Tuning a minibinder against a DUF4488 protein

The target is a DUF4488 domain-containing protein from Alteromonadales, possibly a single domain of it. Its binding site lies mostly on beta strands, where hydrophobic side chains mingle with polar and charged ones.

Target sequence: MNLIKGLCLTLALFVSNAIAHQYEGDWQFIKGEYKTPSGEILKADNATLVAIKTVKGDKFALNNMQQGEFLGYLAGKFTLDGDKYSEHIEQGTSNEHQGKVFTFKGWLETKQEHGQEVIYWHHKGMVNGTEETEVWRKLAR

Starting binder, 72 residues: SEEEKELEEIFKESVRAMLDVMLEAYTEPKEDYLEWLSKQGEKVSASVKFEEVKEELKELFEEDKRKVRERG

Predicted structure:
């Protein structure tokens, strides 16, 4: 009897741990490249764009600044499916994206920089016909 | 209210992380961001903490400007 209850409790914890995942934390935008449907390539980097993505459990938030000017805030649900992740927009400073779901291929890369491990989150996908690639760096705290 | 609590907690963490990064980059947020933060404090919490955070942010950025001047 106790083993069966312990197994059920273990399964619940395992599911929780499987959702509590590799993307948890605070991430700073480093750079992005955007290929538009017309073939134009646009680039952004952290010299002018300050963007923070925060992931905690099944929640995410995106906070964007450009040259000190507030661009906006988005938040909602964060879900995983294999090597893809989805951002489900539930609230924000604009209704433009309300209720939309954006899905991307993601993976982590660990590097040694200046004697420290640094974790990068790579982002690849399509948004409104534009091919996006982005790199985010995990913040220490 | 559990969902709202989680969204409030991630909002607070997101703002904290943004301000830390901006401080490290010596980038002062403009008034539109500070006003947005003030309104969020009234909207998502009965706390006056966001007005205190707004004042603390101004102090942190003024202190950071002094550190840059002393080094340069």
């Amino acid at each position: 009897m106790n083993l069966i209850k312990g197994l059920c409790l273990t399964l619940a914890l395992f599911v929780s741990n499987a959702i509590a995942h590799q993307y948890e934390g605070d991430w700073q935008f480093i750079k992005g490249e955007y290929k538009t449907p017309s073939g134009e390539i646009l680039k952004a980097d952290n010299a002018t764009l300050v963007a923070i993505k925060t992931v905690k459990g099944d929640k995410f938030a995106l906070n964007n600044m450009q040259q000190g000017e507030f661009l906006g805030y988005l938040a909602g649900k964060f879900t995983l499916d294999g090597d893809k992740y989805s951002e489900h927009i539930e609230q924000g400073t604009s209704n433009e994206h309300q209720g939309k779901v954006f899905t991307f291929k993601g993976w982590l890369e660990t590097k040694q920089e200046h004697g420290q491990e640094v974790i990068y989150w790579h982002h690849k996908g399509m948004v409104n016909g534009t091919e996006e690639t982005e790199v985010w760096r995990k913040l220490a705290r | 209210s559990e969902e709202e609590k989680e969204l409030e907690e991630i909002f607070k963490e997101s703002v904290r992380a943004m301000l830390d990064v901006m401080l490290e980059a010596y980038t002062e947020p403009k008034e539109d961001y500070l006003e947005w933060l003030s309104k969020q404090g009234e909207k998502v919490s009965a706390s006056v903490k966001f007005e205190e955070v707004k004042e603390e942010l101004k102090e942190l950025f003024e202190e950071d400007k002094r550190k840059v001047r002393e080094r340069g």

At the start, binder helix 1 lays I10 against target T54 and F60, F11 against target Y73, and M18 against target V50, I52 and M65. Helix 2 reaches target F70. Every structure and binding effect here is computed rather than measured. Each round mutates the working design, meaning the best binder so far.

1. Would the D32E, Y33F, W36F variant bind less well than the starting design? Result: Yes, it is predicted to bind far less well. In helix 2, D32 hydrogen-bonds to the backbone of target F70, Y33 bonds to target N63, and W36 rests on target F70, Y73 and T93. The variant cannot be placed reliably. Losing the tyrosine hydroxyl and the broad tryptophan ring may contribute, but no mutation is tested alone.

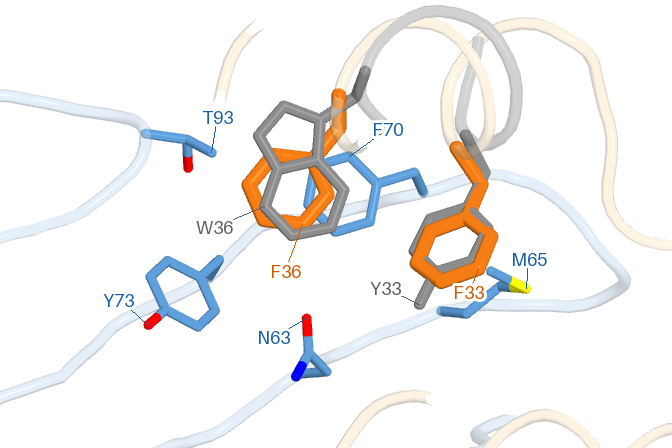
Binder Y33F and W36F near target N63, F70 and Y73, with old side chains gray, new ones orange and target residues blue. The close-ups each come from a single predicted structure, whose polar contacts are dashed; the text goes by what most predictions agree on, which may be fewer bonds.

2. How does the M18Q, K30E, S45T variant fare? Result: It is predicted to fare better and becomes the working design. Q18 keeps methionine's contact with target I52 and M65 and adds hydrogen bonds to the backbone of target V50 and N63, so an amide may suit this partly polar spot. E30 gives up lysine's contacts with target G68 and E69, while position 45 stays off the interface. The binder also shifts, bringing L7 onto target A75 and G76, so the credit cannot be assigned to Q18 alone.

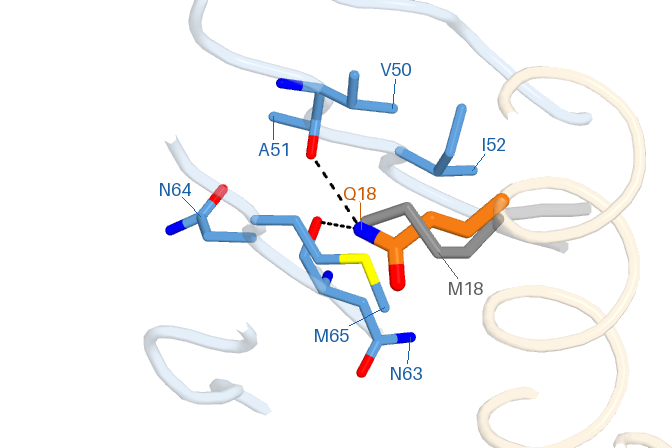
Binder M18Q beside target V50, I52, N63 and M65.

3. After A46G, how well does this binder bind? Result: Far less well, by prediction. Neither residue at this helix 2 position steadily touches the target, yet the binder moves and L7 leaves target A75 and G76. Glycine's flexibility may loosen the helix and disturb the interface indirectly.

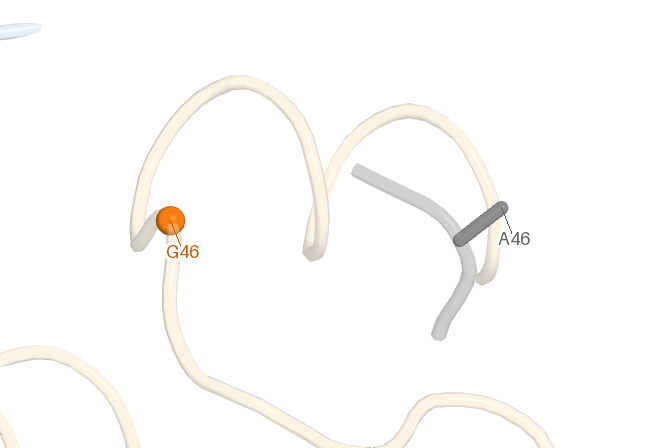
Binder A46G, with the old binder laid onto the new pose and no target residue close enough to draw.

4. Would the E13K, A17M, K49T variant bind better or worse than the working design? Result: Far worse, as modelled. Beforehand, E13 forms a salt bridge with target R141, A17 sits against target D26, and loop residue K49 hydrogen-bonds to target Y73, G92 and N95. Afterward, no dependable arrangement emerges. Charge reversal at 13, crowding at 17 and lost reach at 49 are all plausible causes.

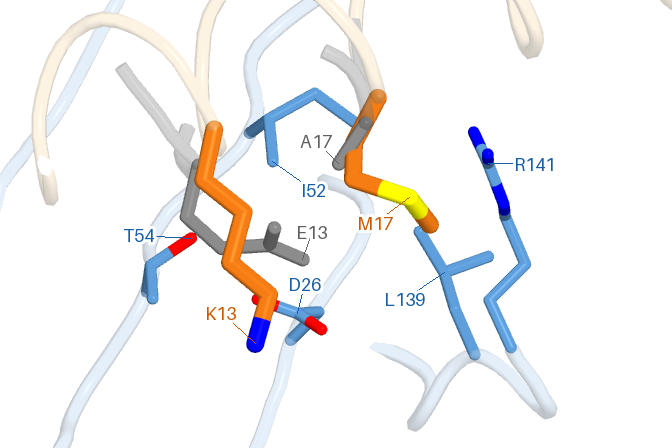
Binder E13K and A17M near target D26, T54 and R141.

5. Suppose I10S, M22F and Q40K go in: what happens to binding? Result: Predicted binding falls sharply. I10 lies against target T54, K56, K59 and F60, M22 covers target V50 and M65, and Q40 bonds to the backbone of target G68 and F70. The variant's placement is uncertain. Small, polar serine probably cannot replace isoleucine's packing, though the other mutations may matter too.

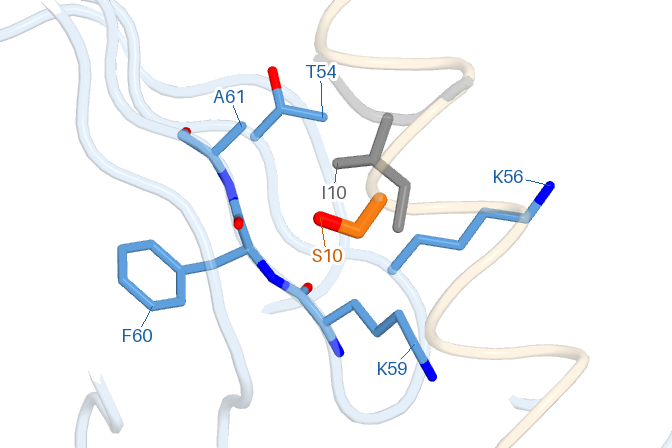
Binder I10S laid onto the earlier pose, near target T54, K56, K59 and F60.

6. Would the E56R variant bind less well than the working design? Result: Yes, far less well in the prediction. This helix 3 position has no lasting target contact either way, but the binder shifts, separating L7 from target A75 and G76 and I10 from target K56. The contacts do not explain why this charge reversal moves it.

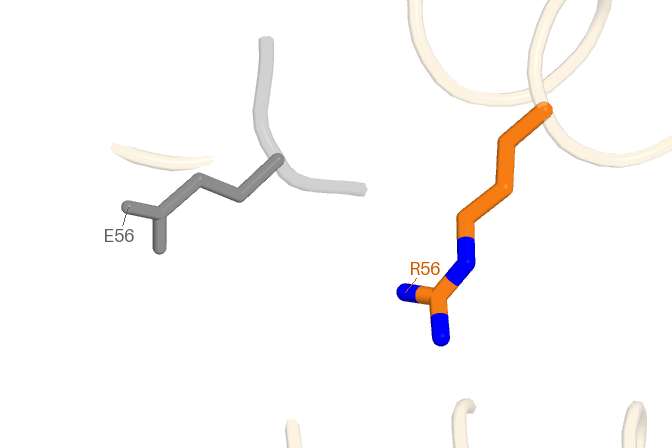
Binder E56R, with the old binder laid onto the new pose and no target residue within drawing range.

7. How does E6H fare? Result: It is predicted to fare far worse. E6, in helix 1, forms a salt bridge with target K59 despite the nearby negative charge of target D58. With histidine, the binder finds no convincing placement. A mostly neutral ring presumably cannot replace that charge pairing.

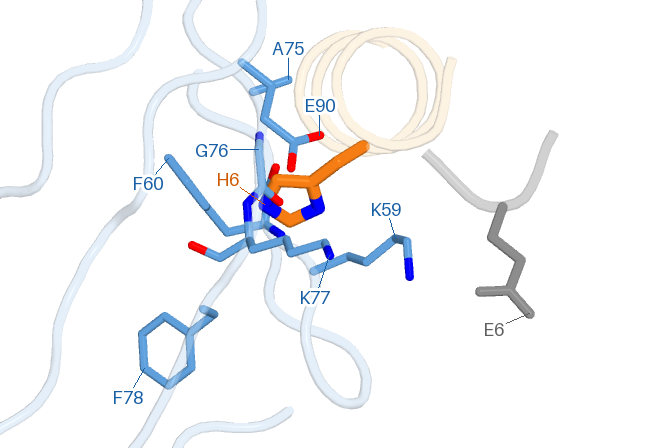
Binder E6H laid onto the earlier pose, near target K59, F60 and K77.

8. After E6Y, A17E and K49N, how well does the binder bind? Result: It is expected to bind far less well. The new contacts cannot be trusted, but the old ones suggest reasons. Tyrosine removes the charge facing target K59, glutamate puts an acid beside target D26, and asparagine may be too short for lysine's bonds to target G92 and N95.

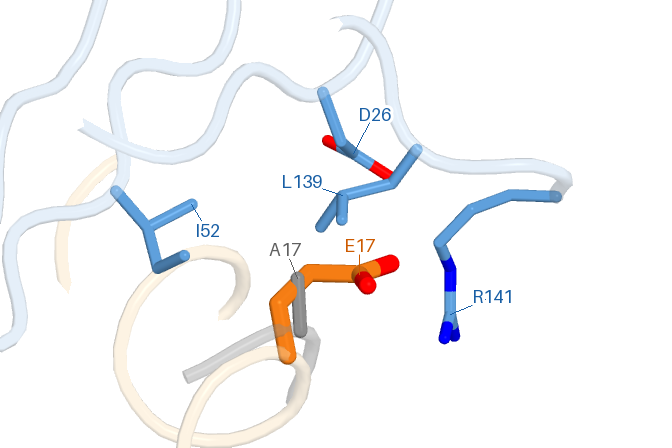
Binder A17E laid onto the earlier pose, near target D26, I52 and R141.

9. Would the L7G, K43V, K49I variant bind better or worse? Result: Far worse, by computation. L7 nestles against target K59, A75 and G76, K43 pairs with target E69, and K49 supplies hydrogen bonds from the loop. The variant has no reliable pose, perhaps because it sheds a packing side chain and both amino groups at once.

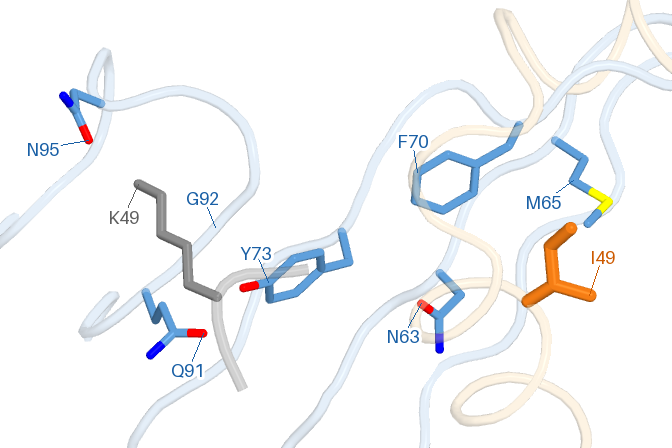
Binder K49I laid onto the earlier pose, near target Y73, Q91, G92 and N95.

10. If Q18Y, K43F and K49L are introduced, what happens to binding? Result: Predicted binding decreases. Y18 touches target V50, I52 and M65 but lacks glutamine's hydrogen bonds. F43 loses the salt bridge to target E69, and neither it nor L49 holds a contact in the shifted pose. These hydrophobic groups seem to repay little of the polar bonding they remove.

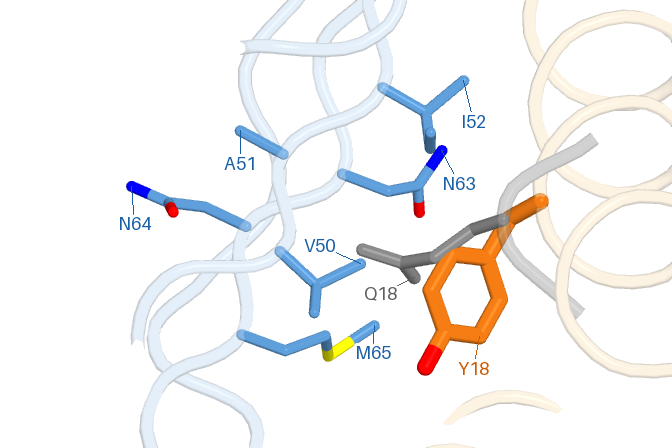
Binder Q18Y beside target V50, I52, N63 and M65.

11. Would the Y33R variant bind less well than the working design? Result: No, it is predicted to bind better, and it is carried forward. By now Y33 has lost its original target contacts, and R33 makes no steady ones either. Elsewhere, K39 gains a salt bridge to target E69, S47 meets target F70, and A17 meets target R141. The benefit therefore looks indirect.

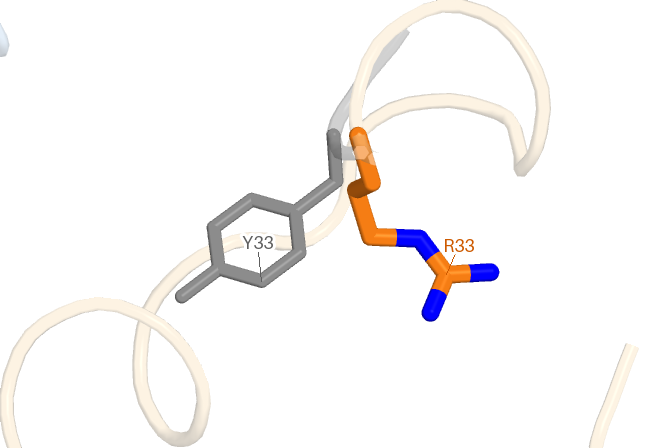
Binder Y33R, with no target residue close enough to draw.

12. How does the M22S, F50D, D64K variant fare? Result: It fares better in the prediction and becomes the working design. S22 only grazes target V50 and M65, which methionine covered, and loop residue D50 drops phenylalanine's contact with target Q91. Position 64 in helix 3 stays off the interface. Meanwhile, E4 and L7 engage target Q91, which may compensate; the mutated residues' own contacts do not explain the gain.

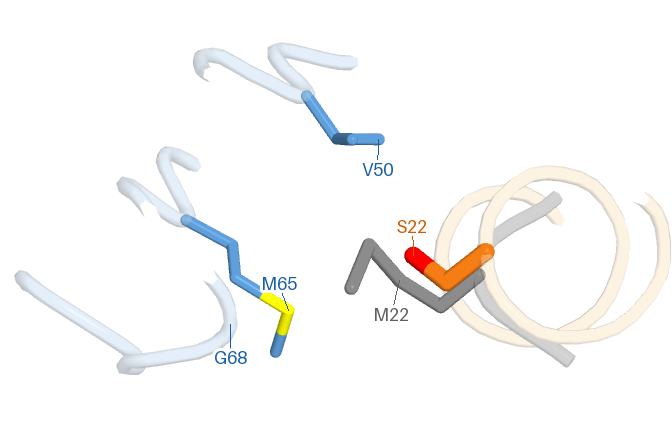
Binder M22S near target V50, M65 and G68.

13. After Q18A, S22M and S47A, how well does this binder bind? Result: About as well as before, by prediction, so the working design stands. A18 loses the hydrogen bonds to target V50 and N63. However, M22 reaches target V50, M65 and G68, and A47 touches target Y73 as well as F70. Added packing may offset lost bonds, and Q18 appears dispensable in this combination.

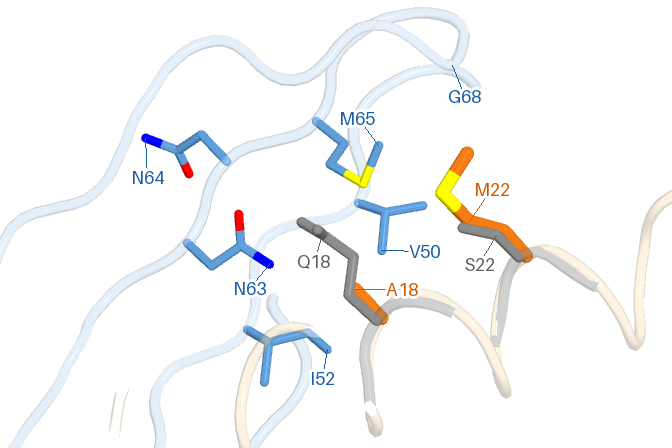
Binder Q18A and S22M near target V50, I52, N63 and M65.

14. Would the F11M variant bind better or worse? Result: Neither; modelled binding is about the same, and F11 stays. Methionine preserves the ring's contacts with target F70 and Y73, while a backbone hydrogen bond replaces packing against target N63. A flexible hydrophobic side chain apparently serves as well as an aromatic one here.

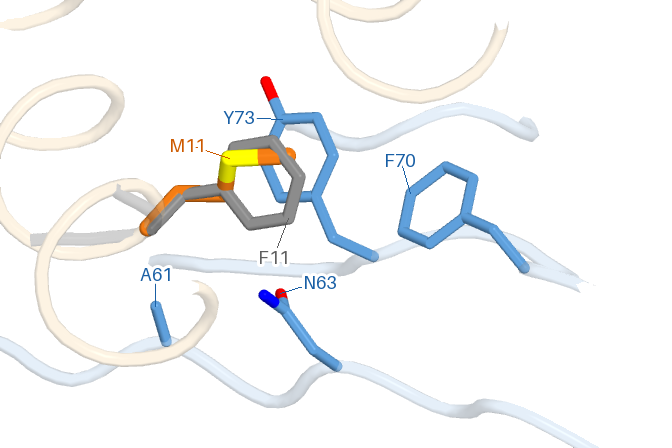
Binder F11M beside target N63, F70 and Y73.

15. Suppose F11Y, E13N and Q18Y go in: what happens to binding? Result: Computed binding drops steeply. Y11 keeps phenylalanine's partners, but neutral N13 loses the salt bridge that E13 now makes with target K56. Y18 again packs without bonding to target V50 or N63. These polar losses, along with the bulk at 18, may account for the drop.

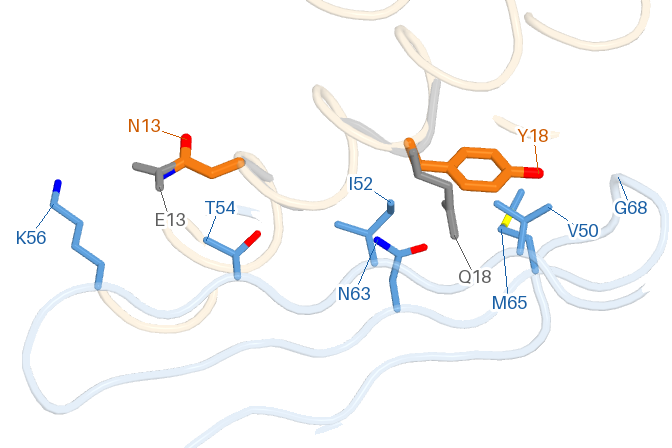
Binder Q18Y and E13N near target V50, I52, K56 and N63.

16. Would the Q40M variant bind less well than the working design? Result: No, it is expected to bind about as well, and Q40 is retained. Glutamine in helix 2 hydrogen-bonds to target E69 and the backbone of target G68 and F70. Methionine instead leans on target M65 and F70, seemingly an even trade on this mixed surface.

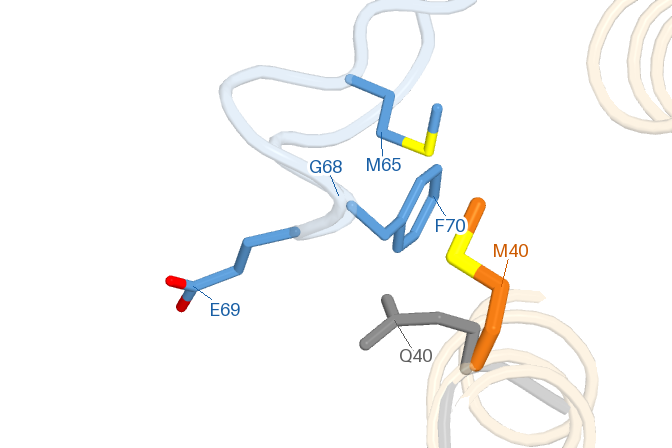
Binder Q40M beside target M65, G68, E69 and F70.

17. Briefly, how does the L7Y, V15R, Q18R variant fare? Result: It is predicted to fare far worse. Y7 keeps leucine's contacts and adds a hydrogen bond to target E90, and R15 bonds to target N63, which valine only brushes. But R18 loses glutamine's bonds and puts a large, charged group against hydrophobic target V50, I52 and M65. That cost may outweigh the new bonds.

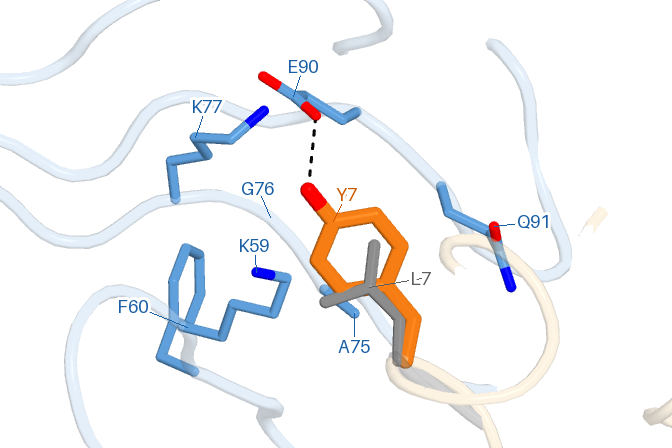
Binder L7Y near target K59, A75, G76, E90 and Q91.

18. After E8N, V21L and Q40R, how well does the binder bind? Result: Far less well, as modelled. N8 turns a glancing contact with target Q91 into a hydrogen bond, but L21 loses target V50 and L139, keeping only target Q28. R40 touches target M65 while forfeiting glutamine's hydrogen bonds. The longer side chains at 21 and 40 may fit poorly.

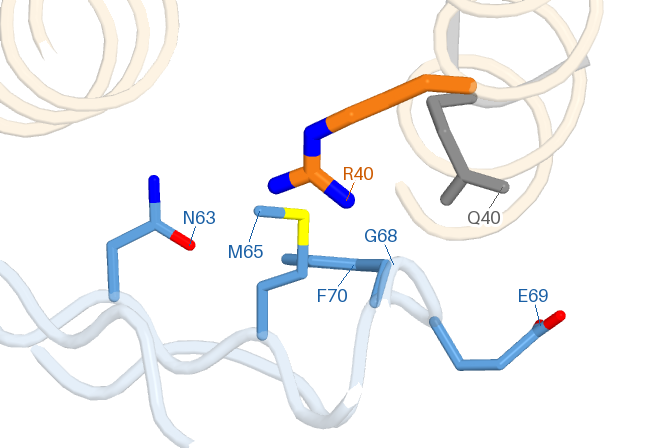
Binder Q40R near target M65, G68, E69 and F70.

The best design overall comes from round 12 and carries M18Q, M22S, K30E, Y33R, S45T, F50D and D64K. It is predicted to bind far better than the start, with a confidently modelled interface.

Final binder: SEEEKELEEIFKESVRAQLDVSLEAYTEPEEDRLEWLSKQGEKVTASVKDEEVKEELKELFEEKKRKVRERG

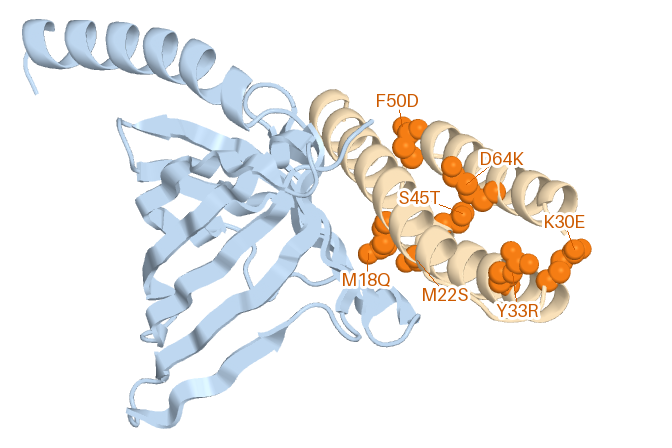
The final complex, with the target pale blue, the binder pale orange and side chains that differ from the start as orange spheres.

What, then, does this target want? Along binder helix 1, the predictions favor hydrophobic side chains at 7, 10, 11 and 21, with phenylalanine or methionine at 11. They favor glutamate at 6, facing target K59, and probably at 13, facing target K56, along with a small residue at 17. At 18, glutamine can both pack and bond to the target's backbone, though alanine is tolerated alongside added packing elsewhere. On helix 2, W36, Q40, K43, V44 and S47 hold the target's stretch from M65 to F70. Position 40 accepts glutamine or methionine, and lysine at 43 complements target E69.

The predictions disfavor histidine at 6, glycine at 46 and arginine at 56, and, less certainly because they appear only in combinations, tyrosine or arginine at 18 and positive charge at 40. They also favor arginine at 33, so positions without steady target contact deserve attention too.